# Designing a minibinder for a helix-turn-helix regulator

How does a small protein grip a surface that mixes greasy side chains with positive charge? The site here, on a helix-turn-helix transcriptional regulator from an unclassified Polynucleobacter, offers prolines, an alanine and a tryptophan among lysines and arginines. The nonpolar groups favor being covered, while the charged ones need water or a polar partner.

The target, possibly one domain of the full protein: MTIKSRNVTSEELQGYKRPKAVCAQYPISPASLWRKVKNGSFPKPVKLSEGITAFKILDLAEWEKDPLNYKAKP

The starting minibinder, 73 residues long: SDEEENEDETEAEREAKRALRRFLRKYDELDFGEASSVRALSREELRDIFEAMAEYVDPDDAREMRRAARRLS

Computed backbone of the complex, before any changes:
């Protein structure tokens, strides 16, 4: 699969998604999101700057390939 | 043990939920005010969320989250 999606502009392909968008898209509750991050079954986010935490879109794409068996890197 | 701390599970849980709403608004940009998902969280779920978020937030917030998680144990 390419890194582009049908509705994604080239600016969006630079590519972070805030937890609000993640929770809405999959859908995952915030509680489930953070528990999955803790136990390694969802990608770890990154701090982009003070007060801003986001997920890399490429990491989310990797998780989508097999959500039940995904393991985040140590 | 941490028995010198306030052992009223309801008070610590209430405080933790208020703090979590504040942090989710800041870091997740979620409006949880109308969502029952924070209100319905168990003590264990609150602790897990704070421990997870603390890895990825500003240092002062991380300290507050870890303290809150300890009070929930």
């Amino acid at each position: 699969m390419t890194i582009k999606s049908r509705n994604v502009t080239s600016e969006e392909l630079q590519g972070y998604k805030r937890p609000k968008a993640v929770c809405a898209q999959y859908p995952i509750s915030p509680a489930s999101l953070w528990r999955k991050v803790k136990n390694g079954s969802f990608p770890k986010p990154v701090k982009l700057s003070e007060g801003i935490t986001a997920f890399k879109i490429l990491d989310l794409a990797e998780w989508e390939k097999d959500p039940l068996n995904y393991k985040a890197k140590p | 043990s941490d028995e010198e701390e306030n052992e009223d599970e309801t008070e610590a849980e209430r405080e933790a939920k208020r703090a979590l709403r504040r942090f989710l608004r800041k870091y997740d940009e979620l409006d949880f005010g109308e969502a029952s998902s924070v209100r319905a969280l168990s003590r264990e779920e609150l602790r897990d969320i704070f421990e997870a978020m603390a890895e990825y937030v500003d240092p002062d917030d991380a300290r507050e989250m870890r303290r809150a998680a300890r009070r929930l144990s």

Every structure and outcome here is computed, and none has been measured experimentally. Each mutant is made from the baseline, the best binder so far, and compared with it.

## The binder's first helix and adjoining loop

What happens with D28F+D60G, in helices 1 and 4?

Result: The modelled interaction gets stronger, and both mutations enter the baseline. Asp28 lay against the target's Pro19 and Trp34, hydrogen bonding to Trp34 and, backbone to backbone, to Lys20. Phe28 gives up those bonds but covers the target's Pro19, Cys23, Pro30, Leu33 and Trp34, a nonpolar patch suited to an aromatic ring. Position 60 has no steady target contact either way, though this pair alone cannot divide the credit.

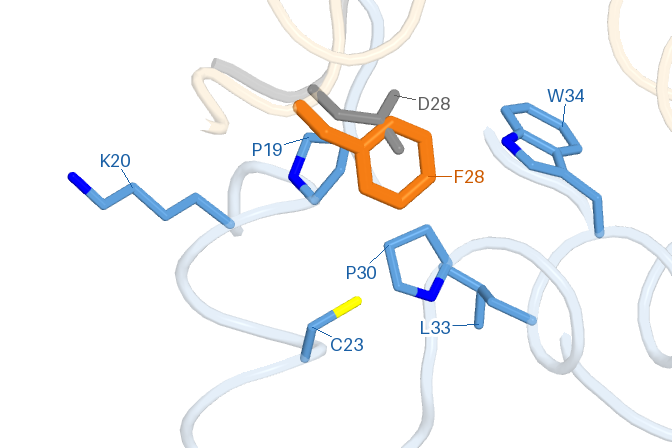
D28F near the target's Pro19, Lys20, Cys23, Pro30, Leu33 and Trp34, with the old side chain gray, the new one orange and target residues blue. The close-ups each come from a single predicted structure, whose polar contacts are dashed; only those that persist from model to model count as bonds in the text.

How does L30F, in the loop after helix 1, fare?

Result: It scores below the baseline. Leu30 rests on the target's Pro30, and Phe30 reaches Lys20 and Cys23 as well. However, the binder's Leu41 loses the target's Ala31, so the larger ring may gain local contact at the expense of fit elsewhere.

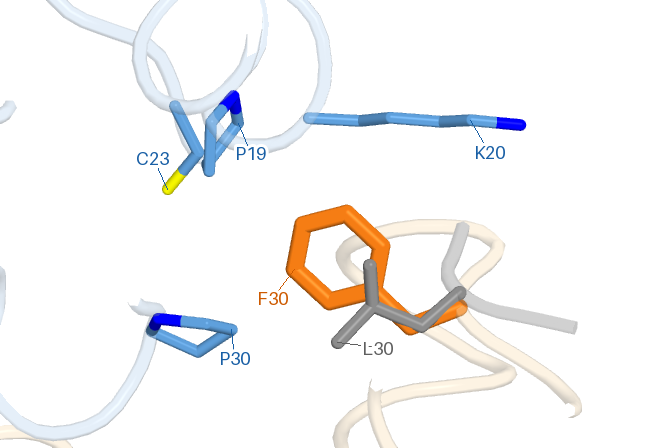
L30F beside the target's Pro19, Lys20, Cys23 and Pro30.

## Helices 1 and 3 across the interface

What does I49A do in helix 3?

Result: The predicted effect is strongly negative. Ile49 sits against the target's Ala31 and Trp34, and with alanine there the binder cannot be placed reliably. A lone methyl group probably leaves too much of that space empty.

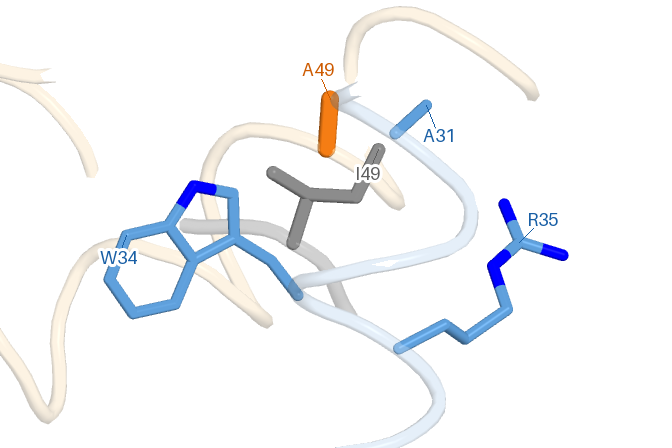
I49A with the target's Ala31, Trp34 and Arg35.

What about F28D, restoring aspartate while keeping Gly60?

Result: The modelled interaction weakens. The binder shifts, and Asp28 only grazes the target's Arg18 instead of covering the patch around Pro19 and Trp34. The binder's Glu29, Leu30 and Tyr56 also lose contacts, although Phe32 gains one. This isolates position 28 and supports a contribution from the phenylalanine itself.

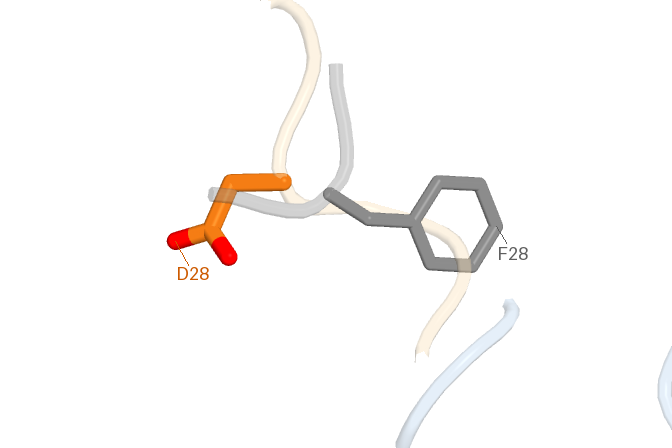
F28D, with the old binder laid onto the new pose and no target residue close enough to draw.

How does helix 3 respond to Y56R?

Result: The mutant scores far below the baseline. Tyr56 lies across the target's Trp34, Val37, Lys44 and Pro45, with a backbone hydrogen bond to Thr53. The arginine version has no dependable bound arrangement. Losing a broad ring and adding positive charge near a target lysine could both contribute.

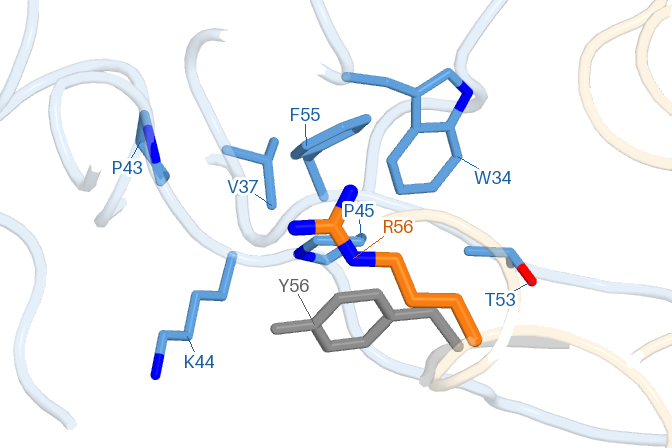
Y56R overlaid on the baseline pose, near the target's Trp34, Val37, Lys44, Pro45 and Thr53.

What follows from Y27N in helix 1?

Result: This mutation is expected to enhance affinity and is carried forward. Tyr27 leaned on the target's Gly51, which Asn27 only brushes. The binder's Phe28 now trades the target's Cys23, Pro30 and Leu33 for Thr53, while Leu30 picks up Lys20 and Cys23. The smaller side chain may help indirectly, by letting its neighbors settle differently.

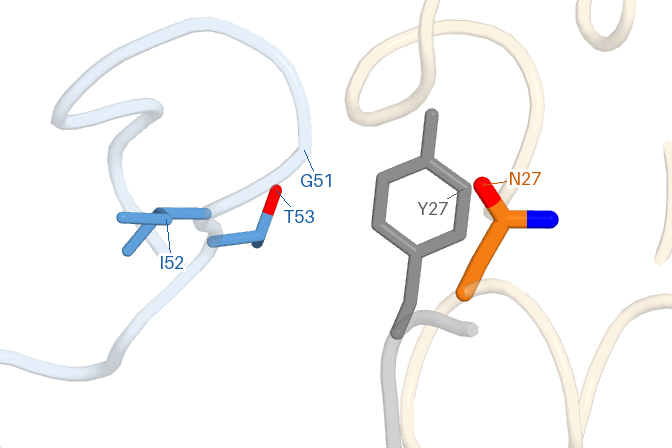
Y27N beside the target's Gly51, Ile52 and Thr53.

## Facing the target's Ala31, Arg35 and Lys38

What is the effect of I49K?

Result: A large drop in affinity is predicted. In this baseline Ile49 touches the target's Ala31 and Arg35, and the lysine mutant cannot be positioned with confidence. Lysine has length, but brings positive charge close to an arginine. Together with the alanine mutant, this suggests a need for nonpolar bulk.

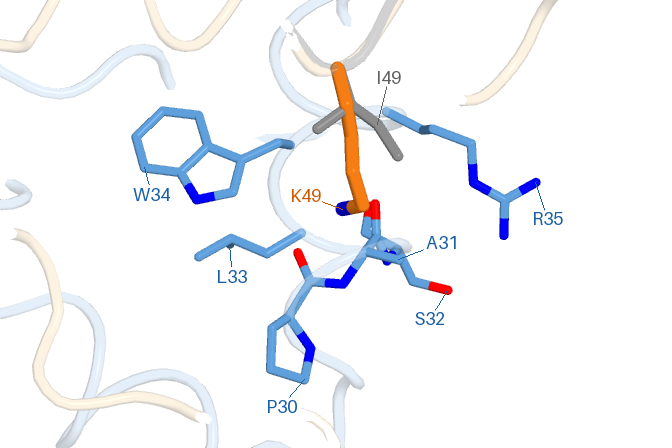
I49K overlaid on the baseline pose, among target residues including Ala31, Trp34 and Arg35.

And D48N, one position earlier in helix 3?

Result: The modelled interaction gets weaker. Both side chains lie against the target's Lys38, but the binder's Glu45 and Ile49 stop packing against Arg35, while Asp58 gains contact with the target's Glu50. Asparagine keeps aspartate's size and drops its charge, so that charge may help hold helix 3 against this basic stretch.

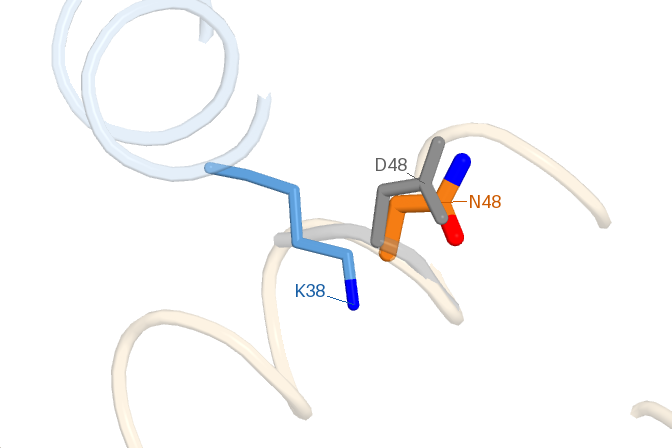
D48N next to the target's Lys38.

What does L41R do in the loop before helix 3?

Result: The predicted effect is large and negative. Leu41 covers the target's Ala31, whereas the arginine mutant yields no trustworthy complex. A charged group is probably a poor partner for alanine's methyl, especially with the target's Arg35 nearby.

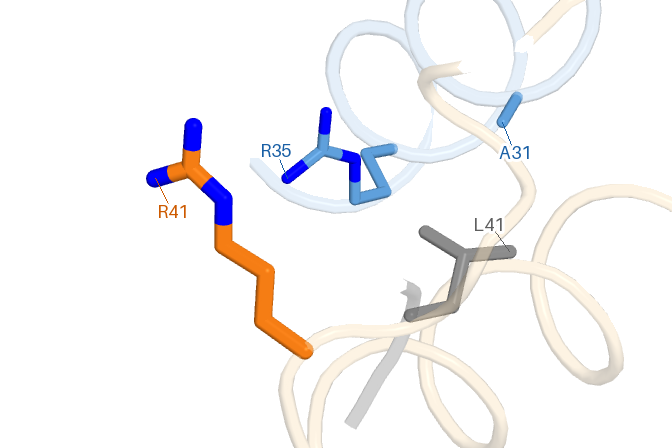
L41R overlaid on the baseline pose, with the target's Ala31 and Arg35.

## Around the target's prolines and Trp34

What happens when F28D+G60D restores both original aspartates?

Result: Affinity is expected to fall sharply. Phe28 had been covering the target's Pro19, Trp34 and Thr53, Gly60 had no steady partner, and the double mutant has no reliable placement. This agrees with F28D alone, but the baseline has since changed, so the steeper fall cannot be pinned on position 60.

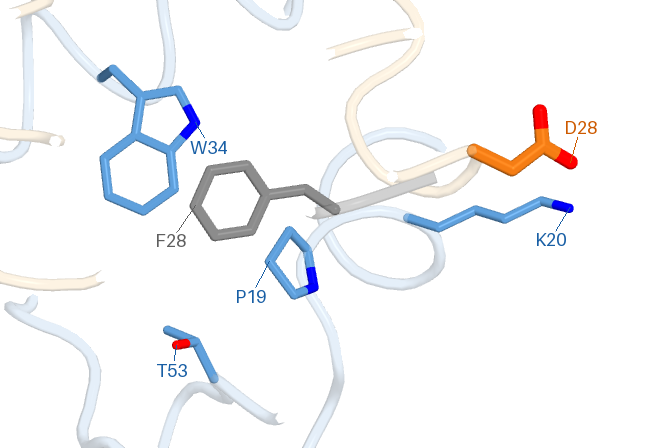
F28D overlaid on the baseline pose, with the target's Pro19, Lys20, Trp34 and Thr53.

How does L24M in helix 1 compare?

Result: It scores above the baseline and replaces it. Leu24 touched the target's Pro30. Met24 keeps that contact and extends to Trp34, while the binder's Phe32 also settles onto Pro30. Methionine's longer, flexible chain plausibly reaches the tryptophan where branched leucine cannot, and its sulfur sits comfortably against aromatic rings.

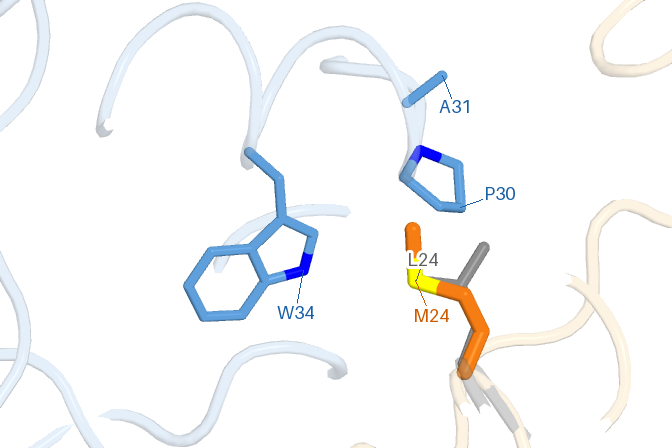
L24M with the target's Pro30, Ala31 and Trp34.

What does I49A do now that Met24 is present?

Result: The modelled interaction is again much weaker. Ile49 rests on the target's Ala31 and Arg35, and shortening it leaves the binder without a convincing position. The added packing from helix 1 apparently cannot replace this nonpolar bulk.

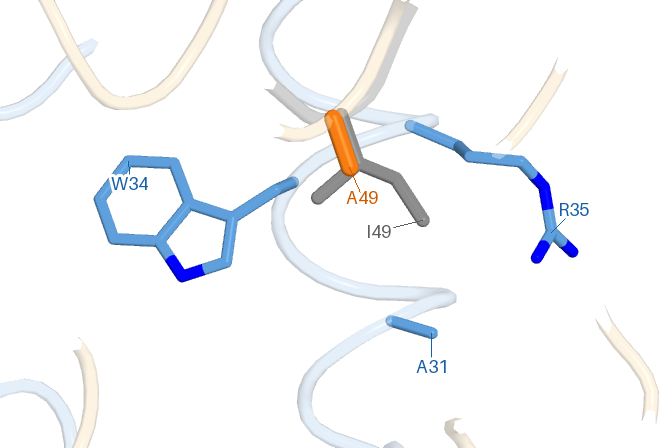
I49A beside the target's Ala31, Trp34 and Arg35.

What about L30F+A52G, in the first helix's adjoining loop and in helix 3?

Result: The pair is expected to reduce affinity greatly. Phe30 meets the same target residues as Leu30: Pro19, Lys20, Cys23 and Pro30. Ala52 fitted against the target's Trp34 and Lys38, but Gly52 only skims these and Val37. Glycine removes a methyl group and tends to loosen helices, yet L30F was unfavorable by itself earlier, so either mutation or both may be responsible.

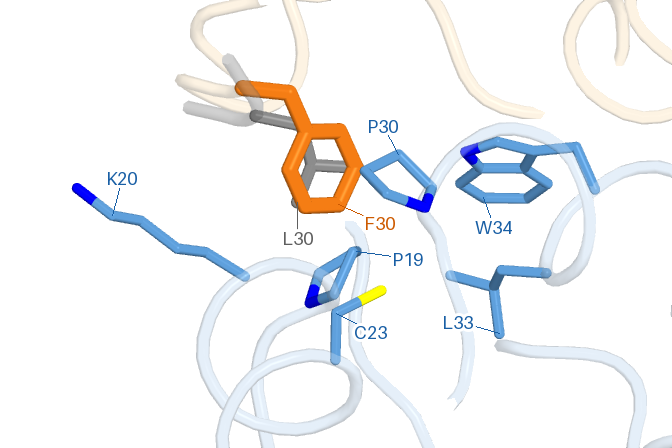
L30F with the target's Pro19, Lys20, Cys23, Pro30, Leu33 and Trp34.

## The binder's loops

What does E34S change?

Result: The predicted effect is essentially neutral, and the baseline stays. Neither Glu34 nor Ser34 in the binder holds a steady contact with the target, which probably explains why this charge can be removed.

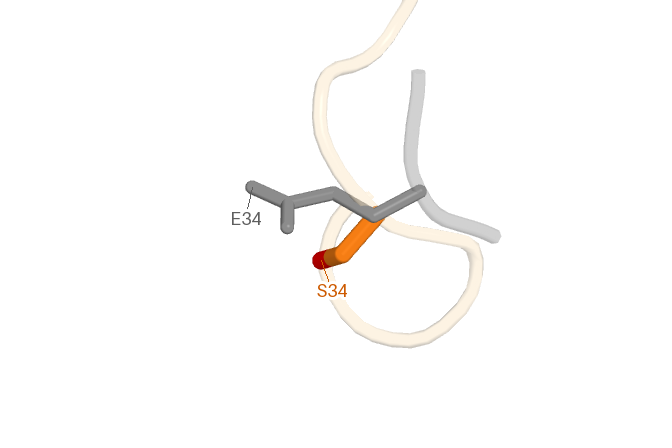
E34S, with no target residue close enough to draw.

And E9D, near the binder's N-terminus?

Result: It scores about level with the baseline and is not kept. The mutation shortens the side chain while preserving its charge, and neither version has a lasting partner on the target.

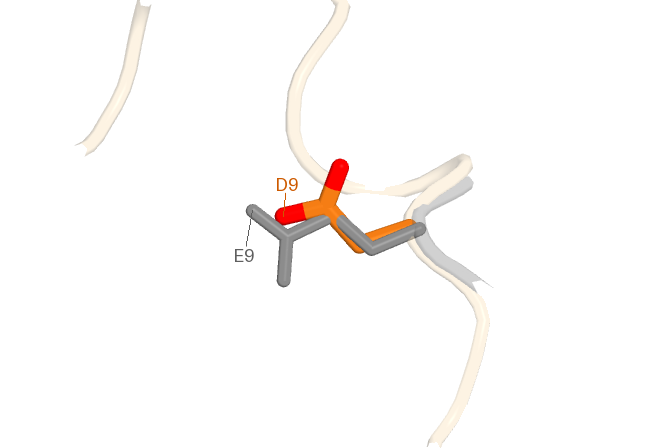
E9D, with no target residue within drawing range.

## Along helix 3 and into the next loop

How does the binder take A52Y?

Result: The modelled interaction becomes far weaker. Ala52 nestles against the target's Trp34 and Lys38, and with tyrosine no credible complex emerges. The helix probably passes too close to the target here to accommodate a ring.

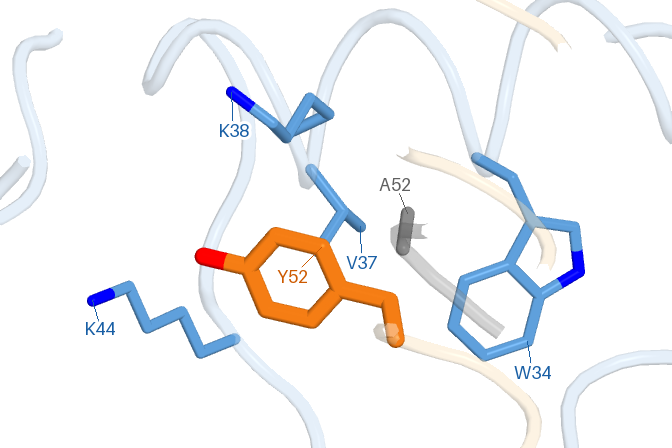
A52Y among the target's Trp34, Val37, Lys38 and Lys44.

What comes of E51Q, next door?

Result: Predicted affinity is about unchanged, so Glu51 remains. Its salt bridge to the target's Lys38 becomes a hydrogen bond from Gln51. A neutral polar partner seems to serve about as well as a charged one here.

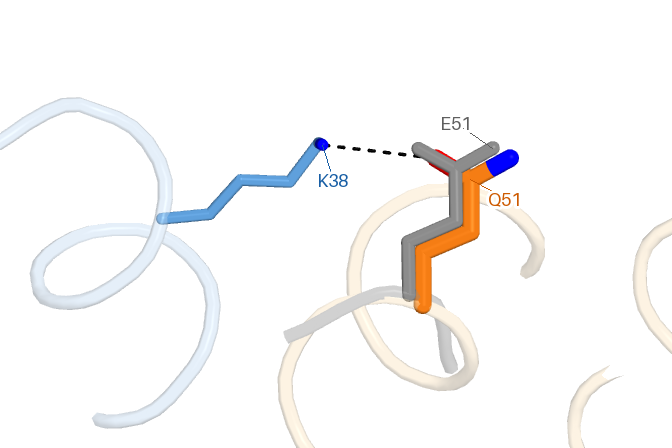
E51Q beside the target's Lys38.

What about E55Q, one helical turn later?

Result: The predicted effect is negative. Both Glu55 and Gln55 make only glancing contact with the target's Lys47, though the binder's Ala52 loses its packing against Lys38. Longer-range attraction to the basic surface may matter, but the contacts do not clearly explain this outcome.

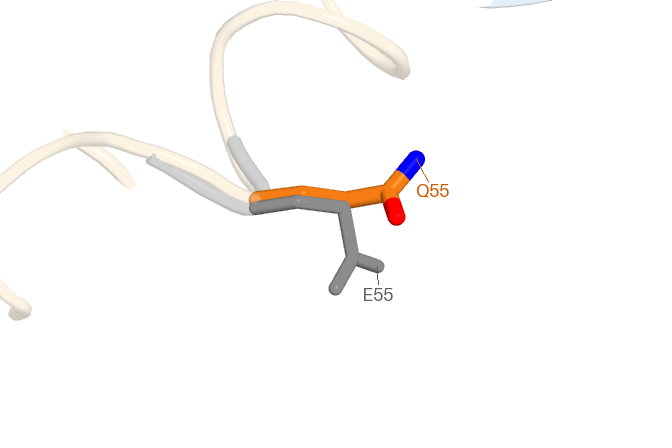
E55Q, with no target residue near enough to show.

What does D58H do in the loop after helix 3?

Result: The modelled interaction holds roughly steady, and the mutation is not adopted. Asp58 hydrogen bonds to the backbone of the target's Gly51, while His58 merely brushes Glu50. Losing that bond may be offset by removing a negative charge near the target's glutamate.

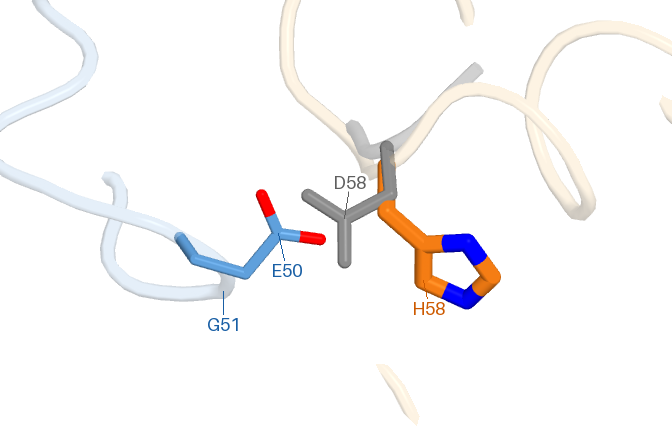
D58H near the target's Glu50 and Gly51.

## What this target wants from a binder

The best design carries L24M+Y27N+D28F+D60G. It scores far above the starting binder, and its interface is predicted with confidence.

Its sequence: SDEEENEDETEAEREAKRALRRFMRKNFELDFGEASSVRALSREELRDIFEAMAEYVDPGDAREMRRAARRLS

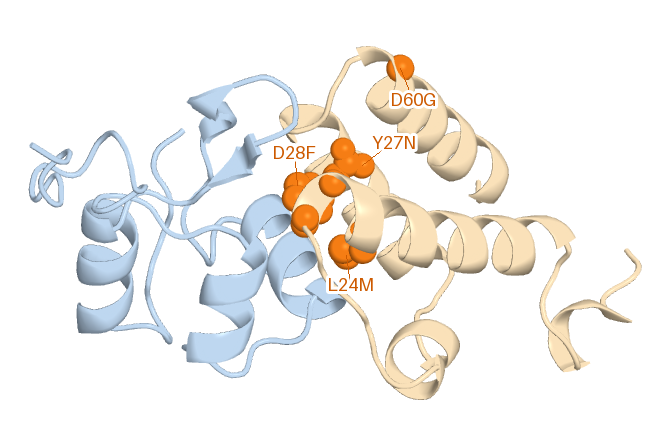
The final complex, with the target pale blue, the binder pale orange and side chains that differ from the start as orange spheres.

The predictions favor a nonpolar cover over the target's Pro19, Pro30 and Trp34. On one side, the binder supplies an aromatic Phe28, a flexible Met24 and leucine rather than phenylalanine at position 30, with asparagine preferred to tyrosine at 27. On the other, Ala52, Met53 and the ring of Tyr56 meet the target's Trp34, and position 52 appears to need a small side chain. Leu41 and Ile49 provide hydrophobic bulk over the target's Ala31.

Around this core, the predictions favor acidic residues facing the target's positive charges. The binder's Glu29 and Glu45 pair with the target's Arg18 and Arg35, although neither was mutated. Asp48 and Glu55 score above their neutral amides, while position 51 accepts glutamine. Binder positions 9, 34 and 58 tolerate the substitutions tried.

The changes to avoid, by these predictions, are positive charge at binder positions 41, 49 and 56, aspartate at 28, shrinking Ile49 and putting a large ring at 52.